# Nanobody design against a stress-response A/B barrel protein

The target is a stress-response A/B barrel domain-containing protein from Alphaproteobacteria.

Target sequence: MIRHIVLLKFKDSVTEADKQSIYQELDALKGHVEGIRAFHAGPNVSVETEMMRGFNDAFWFDFESAAVRDAYLVDPHHQAAGARIVAHTKGGPEGVIVVDLEI

Starting nanobody, numbered sequentially along the chain: QVQLVESGGALVQPGGSLRLSCAASGFAVKDNSMRWYRQAPGKEREWVAGIFFIGGFISYEDSVKGRFTISRDDARNTVYLQMNSLKPEDTAVYYCAKRSNDPREPGRLYWGQGTQVTVSS

Structure prediction before any mutation:
Amino acid sequence: MIRHIVLLKFKDSVTEADKQSIYQELDALKGHVEGIRAFHAGPNVSVETEMMRGFNDAFWFDFESAAVRDAYLVDPHHQAAGARIVAHTKGGPEGVIVVDLEI
Amino acid sequence: QVQLVESGGALVQPGGSLRLSCAASGFAVKDNSMRWYRQAPGKEREWVAGIFFIGGFISYEDSVKGRFTISRDDARNTVYLQMNSLKPEDTAVYYCAKRSNDPREPGRLYWGQGTQVTVSS
């Protein structure tokens, strides 16, 4: 199983409503990609605030396999969500960190 | 060895168009994320547009969305930035950049020398 974790540094202009809209779009990928086991999103609530580096939000997916993660990455609905995310982050791609863990 | 050479920068009037080119060597553009950045005088370099190899998508900075189009020609190993409806605030040196997704060469950004775009009446 792959846990796909994404840390986000949103622009200051991005509202909570914008974030929830993005997260709803991501959660809907469960209807388009077989083998998504879980989705969660929310604020970074770490007390180690100096180590957050401005990445105040995160989401993650659990995929059944690396093959499911790969199918997710090329799915047109993910491509649209990915483009929207990068448009809303500080510095575009600099506002996104991706970590894949095998669990 | 990785090399990126930008060209096509010019002086243009507001509302004009330019097409920038980024000729790549030492790697295949089809196998890499390719990005355009710009740097205006006295400002930090800012991301403009990208083709992201992993995830297979294109994205734009909000201020250029709908006016600029990033594309690539795999046979010529070249990336383009079509810039329409140019504004004085688009004046900058434009840079092409690549980031390797090869695990044996982790996450390095390689830059070209840049090409100057000036939008002025």

All structures and binding changes here are computed predictions, and none has been checked by measurement.

## CDR2 and the target helices

Round 1 makes I58K in the nanobody's CDR2, where Ile58 only grazes target Ala83. The variant ranks lower than the starting design, which remains the template, the best design so far. No reliable binding pose emerges, so contacts cannot explain the loss.

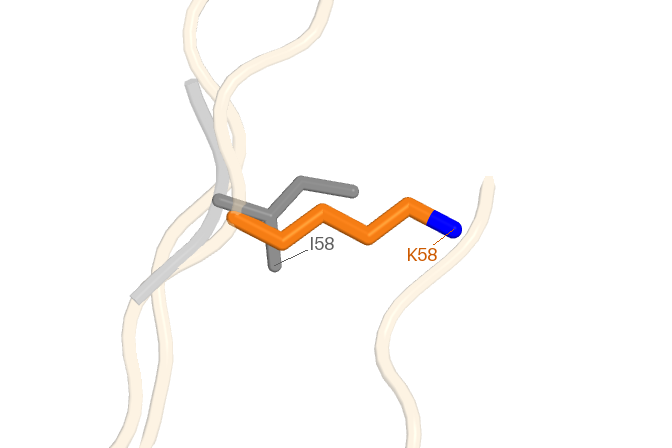
I58K on the template's pose, old side chain gray and new orange, with no target residue (blue in close-ups) near enough to draw. In every panel, a dashed line is a polar contact in that particular model; only those that persist from model to model count as bonds in the text.

Round 2 tries S59K. Ser59 hydrogen-bonds to the backbone of target Ala83 and rests against Ala83 and Val86. The result is a large predicted loss. The variant cannot be placed with confidence; a long, charged lysine probably fits poorly against this nonpolar stretch of helix.

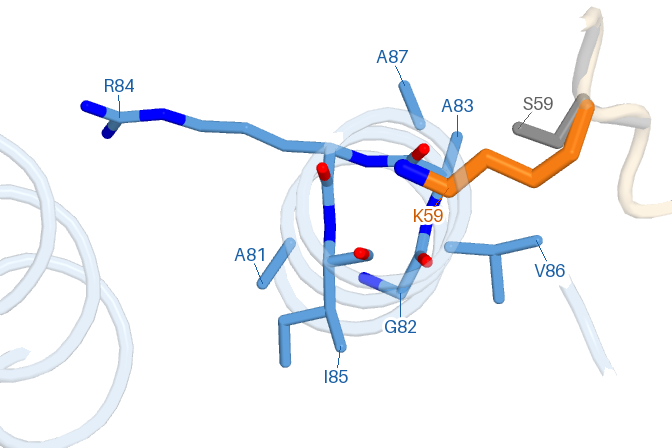
S59K on the template's pose, beside target Ala81 through Ala87.

In round 3, I54P replaces a CDR2 isoleucine that brushes target Leu73. It is predicted to boost binding and becomes the template. Pro54 settles against Leu73, while binder Ser59 gains a hydrogen bond to the backbone of target Ala87 and binder Arg99 gains a salt bridge to target Glu94. Proline restricts the backbone and may hold the loop in a shape that seats the nanobody better.

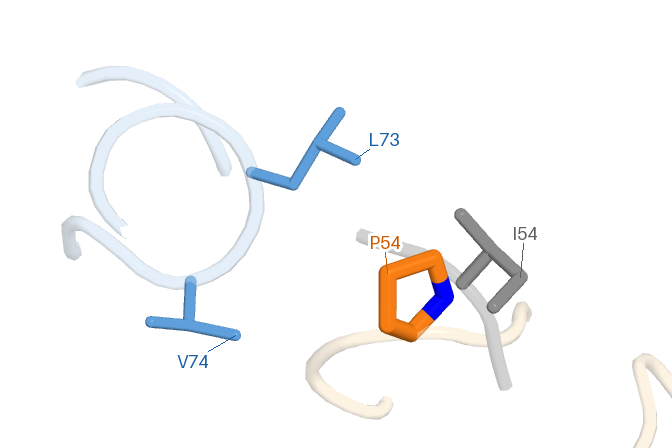
I54P beside target Leu73 and Val74.

Round 4 introduces G55E at a glycine whose backbone hydrogen-bonds to target Gln79. Predicted affinity is lower. The nanobody adopts another pose, with Glu55 near the like charge of target Glu25. Repulsion may contribute, as may the loss of glycine's backbone freedom.

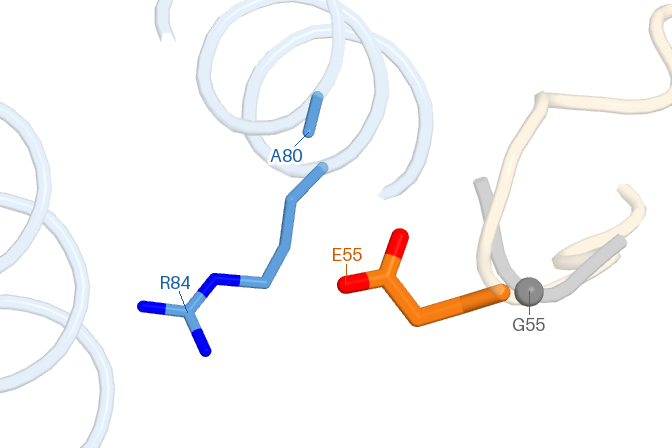
G55E near target Ala80 and Arg84, with the template laid onto the variant's pose.

Round 5 makes P54V, removing the proline that lies against target Leu73. The variant ranks lower. Val54 only skims target Leu73, Val74 and Gln79, and binder Arg99 loses its salt bridge. Since valine and isoleucine both trail proline, the ring's shape probably matters more than hydrophobicity.

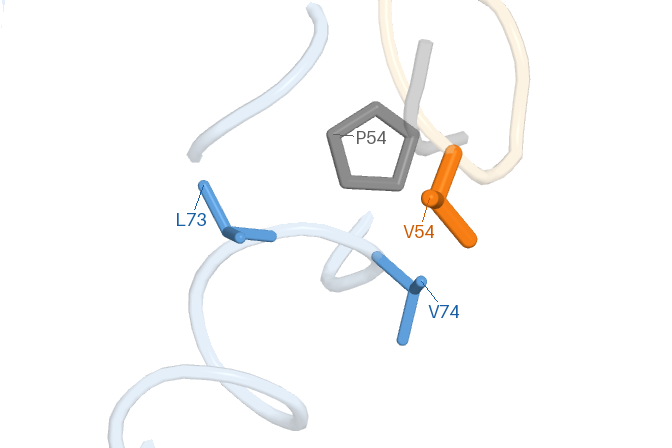
P54V beside target Leu73 and Val74.

## CDR2 and CDR3 around target Val86 and Glu94

Round 6 pairs G56T in CDR2 with L109K in CDR3. Gly56 lightly touches target Gln79, as Leu109 does target Glu94. Together they bring a predicted loss. Thr56 stays marginal, while Lys109 forms a salt bridge with Glu94. An added ion pair evidently does not guarantee a gain, though neither mutation can be blamed alone.

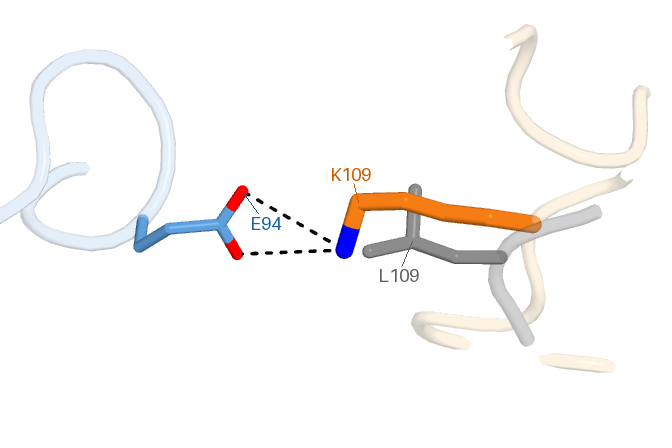
L109K beside target Glu94.

Round 7 combines R35K, F52W, F57I and L109W. In CDR1, Arg35 meets target Pro93 and forms a salt bridge with Glu94, which binder Leu109 grazes. In CDR2, Phe52 covers target Val86 and Pro93, and Phe57 lies along target Gln79, Gly82, Ala83 and Val86. The set is predicted to diminish binding sharply, and no dependable pose is found. Reshaping several central side chains at once may spoil their fit.

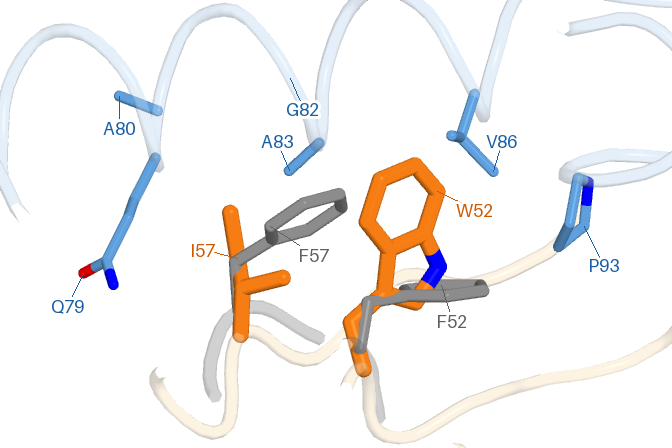
F57I and F52W among target Gln79, Gly82, Ala83, Val86 and Pro93.

Round 8 uses F52Y and F57Y to add a hydroxyl to each of the rings that share target Val86. Predicted affinity is about the same, and the template is kept. The pose changes, however: Tyr52 contacts target Val86 and Ala87, and Tyr57 contacts target Arg84, Ala87 and His88. The tie may reflect an alternative fit, so it does not show that tyrosines suit the original one.

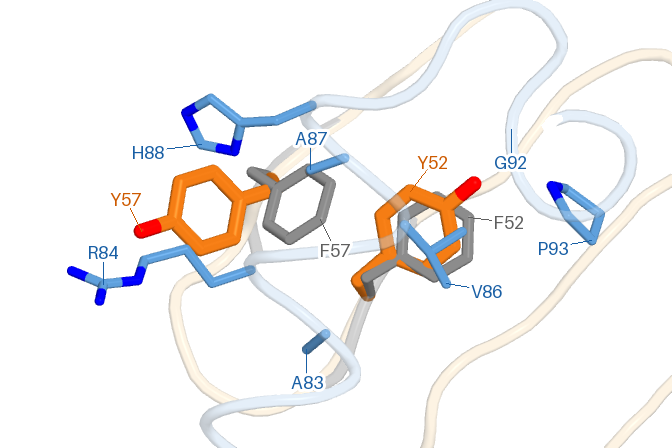
F57Y and F52Y near target Arg84, Val86, Ala87 and His88, with the template laid onto the variant's pose.

Round 9 joins G55R with R99F, changing the glycine bonded to target Gln79 and the CDR3 arginine paired with target Glu94. The variant ranks far lower and has no trustworthy pose. Phenylalanine cannot keep the salt bridge and arginine may distort CDR2, but their effects are not separated.

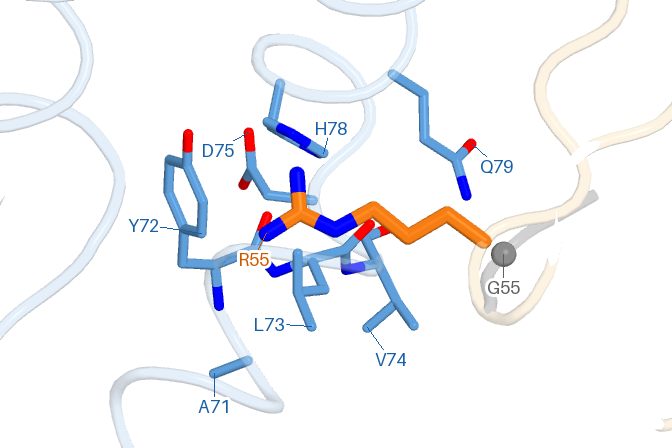
G55R on the template's pose, near target Leu73, Val74, His78 and Gln79.

Round 10 makes G55Q, F57D, S59L and L109Y. Binder Gly55, Phe57 and Ser59 line the target helix from Gln79 to Ala87, and binder Leu109 brushes target Glu94. A large predicted loss follows, with the pose unresolved. Plausible causes include aspartate's charge on a nonpolar surface and added bulk at positions 55 and 59.

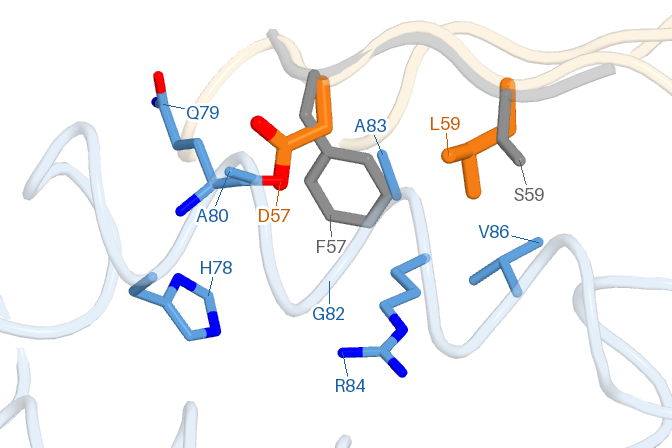
S59L and F57D on the template's pose, near target Gln79, Gly82, Ala83 and Val86.

## The target surface from Leu73 to Ala87

Round 11 tests S59V. In this template, Ser59 hydrogen-bonds to the backbone of target Ala83 and Ala87 and also touches Val86. The ranking hardly moves, and serine is retained. Val59 sits against those same target residues, while binder Gly55 loses its bond to target Gln79. Nonpolar contact may roughly repay the missing hydrogen bonds.

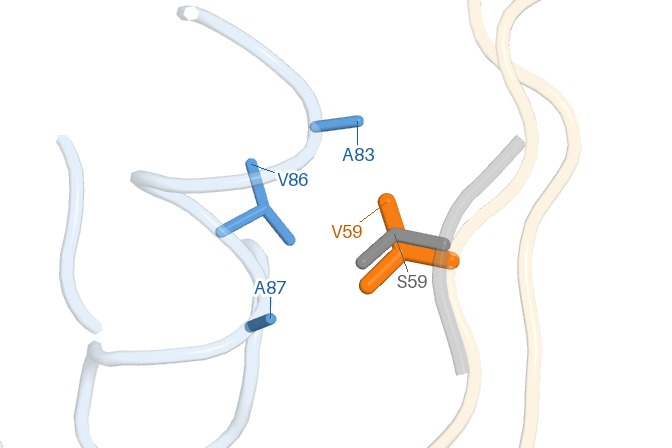
S59V beside target Ala83, Val86 and Ala87.

In round 12, P54Y swaps the proline on target Leu73 for an aromatic residue. Predicted affinity is lower. Tyr54 finds no lasting contact, and the salt bridge from binder Arg99 to target Glu94 disappears, as it does with valine. This supports the idea that proline helps position the wider interface.

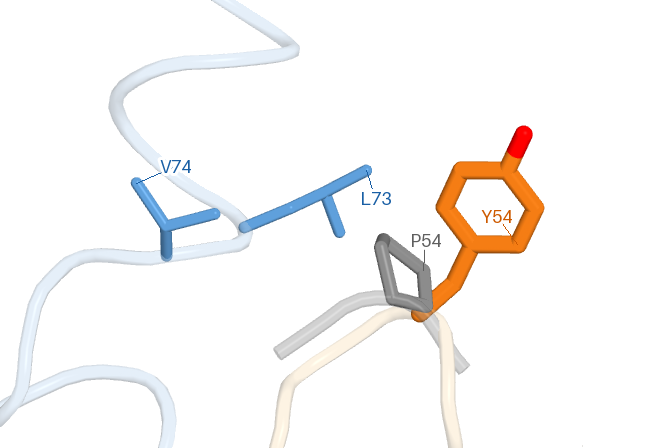
P54Y with target Leu73 and Val74.

Round 13 combines F57M and L109I. Phe57 spans target Gln79, Gly82, Ala83 and Val86, while Leu109 just reaches target Glu94. The pair gives a predicted gain and is carried forward.

Met57 keeps the helix contacts except Val86, and Ile109 remains peripheral. Binder Pro54 loses its packing against target Leu73, and binder Ser59 its bond to target Ala87. Flexible methionine may follow the helix better than a rigid ring, but the contacts do not explain the gain, and neither mutation is tested alone.

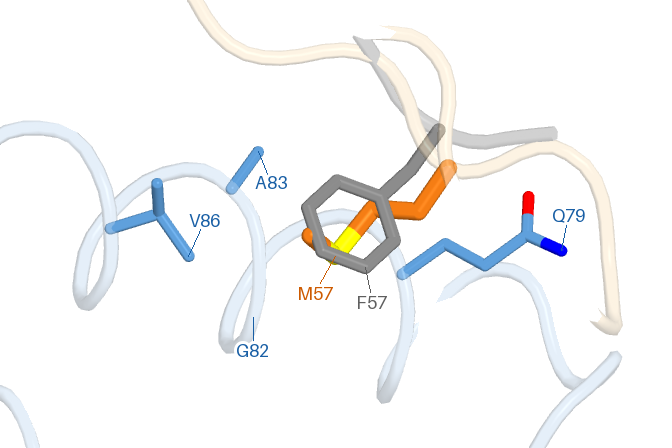
F57M against target Gln79, Gly82, Ala83 and Val86.

## CDR1 and the interface rim

Round 14 makes R35F and I58V. Arg35 contacts target Pro93 and pairs with Glu94, while Ile58 grazes target Ala83. Predicted binding is essentially unchanged, so the template stays. Phe35 still meets Pro93, Val58 still grazes Ala83, and binder Pro54 returns to target Leu73. The salt bridges from binder Arg35 and Arg99 both vanish, suggesting that they contribute modestly or that packing compensates.

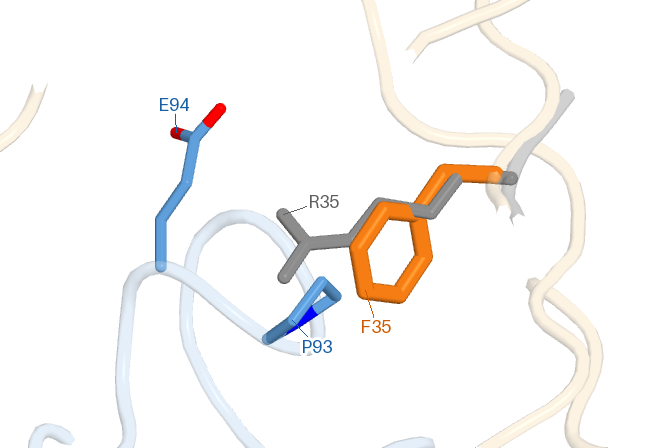
R35F beside target Pro93 and Glu94.

Round 15 introduces N101T and E105L at CDR3 positions without persistent target contact. The variant ranks level with the template and is not kept. Neither new residue engages the target, which probably accounts for the neutral result.

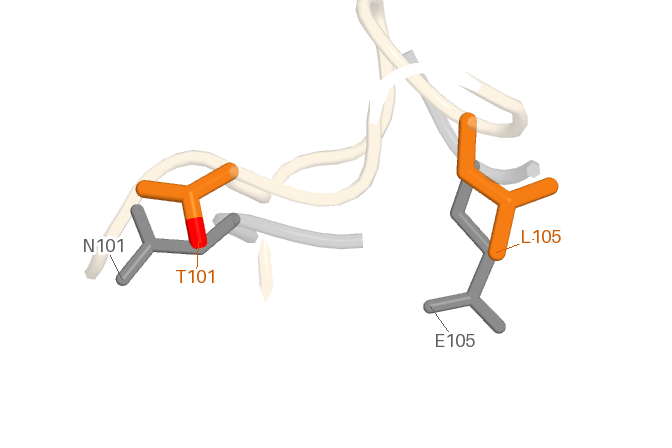
N101T and E105L, with no target residue near enough to draw.

Round 16 brings together A28T and K30R in CDR1 with F53Y and I58K in CDR2. Of the old residues, only Ile58 has even a light contact, with target Ala83. The variant ranks higher and becomes the template.

Lys58 likewise skims Ala83, the other new residues make no stable contact, and binder Pro54 regains its packing against target Leu73. An indirect effect on loop shape is plausible. I58K alone is a predicted loss in round 1, so its effect may depend on its neighbors, or the other mutations may outweigh it.

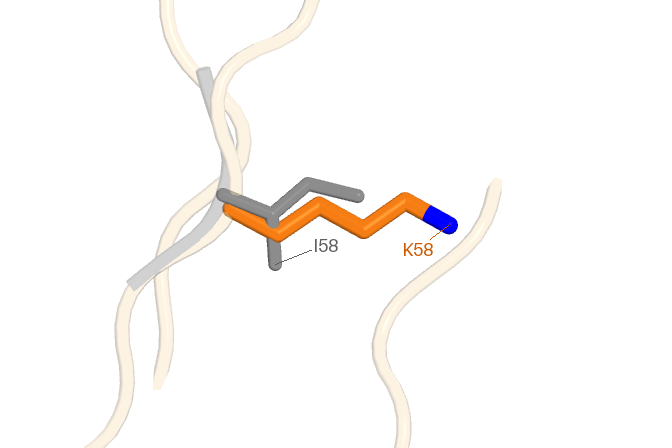
I58K, with no target residue near enough to draw.

## The patch around target Val86

Round 17 applies S59V to the current template, where Ser59 bonds to the backbone of target Ala83 and rests against Ala83 and Val86. Predicted affinity is far lower. Val59 again contacts target Ala83, Val86 and Ala87, but binder Phe52 loses its hold on Val86. The same mutation is neutral in round 11, so the intervening changes may leave the loop less able to accommodate a branched side chain.

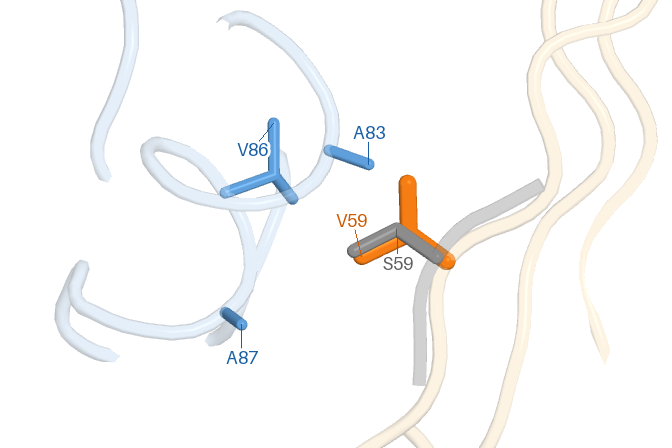
S59V with target Ala83, Val86 and Ala87.

Round 18 pairs F52L with K58R. Phe52 bridges target Val86 and Pro93, and Lys58 brushes target Ala83. The pair is predicted to diminish binding greatly. Leu52 keeps only Pro93, Arg58 stays marginal, and binder Trp47 gains contact with target Gly91. Losing Val86 contact at position 52, as in round 17, is a likely cause, although F52L is not isolated.

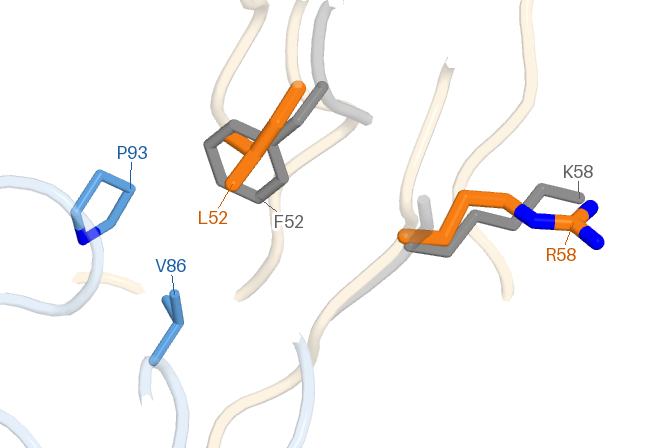
F52L and K58R with target Val86 and Pro93.

## The whole interface

The best design comes from round 16 and carries A28T, K30R, F53Y, I54P, F57M, I58K and L109I. It ranks far higher than the start, and its interface is predicted with confidence.

Final nanobody: QVQLVESGGALVQPGGSLRLSCAASGFTVRDNSMRWYRQAPGKEREWVAGIFYPGGMKSYEDSVKGRFTISRDDARNTVYLQMNSLKPEDTAVYYCAKRSNDPREPGRIYWGQGTQVTVSS

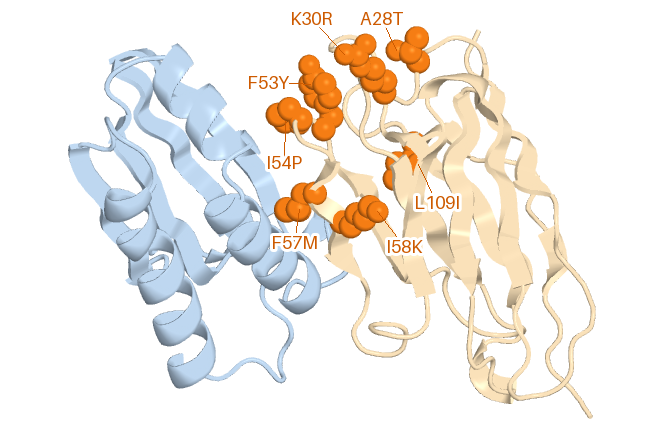
The final complex, with the target pale blue, the nanobody pale orange and side chains that differ from the start as orange spheres.

The predictions favor a binder that covers target Val86 and Pro93 with aromatic side chains, here framework Trp47 and CDR2 Phe52. Along the target helices, they favor a rigid Pro54 against target Leu73 and Val74, Gly55 bonding to target Gln79, and a nonpolar residue such as Met57 over target Gly82 and Ala83. At position 59, a small serine that bonds to the target backbone is the safest choice.

Complementary charges surround this core: binder Glu61 and Asp62 pair with target Lys11, and binder Arg35 and Arg99 with target Glu94. The Lys11 pairs are untested by mutation, and the Glu94 pairs appear replaceable in one setting.

The predictions argue against replacing binder Pro54 or Gly55, putting lysine at 59, or pulling position 52 away from target Val86. They also favor retesting a tolerated mutation whenever the surrounding loop changes.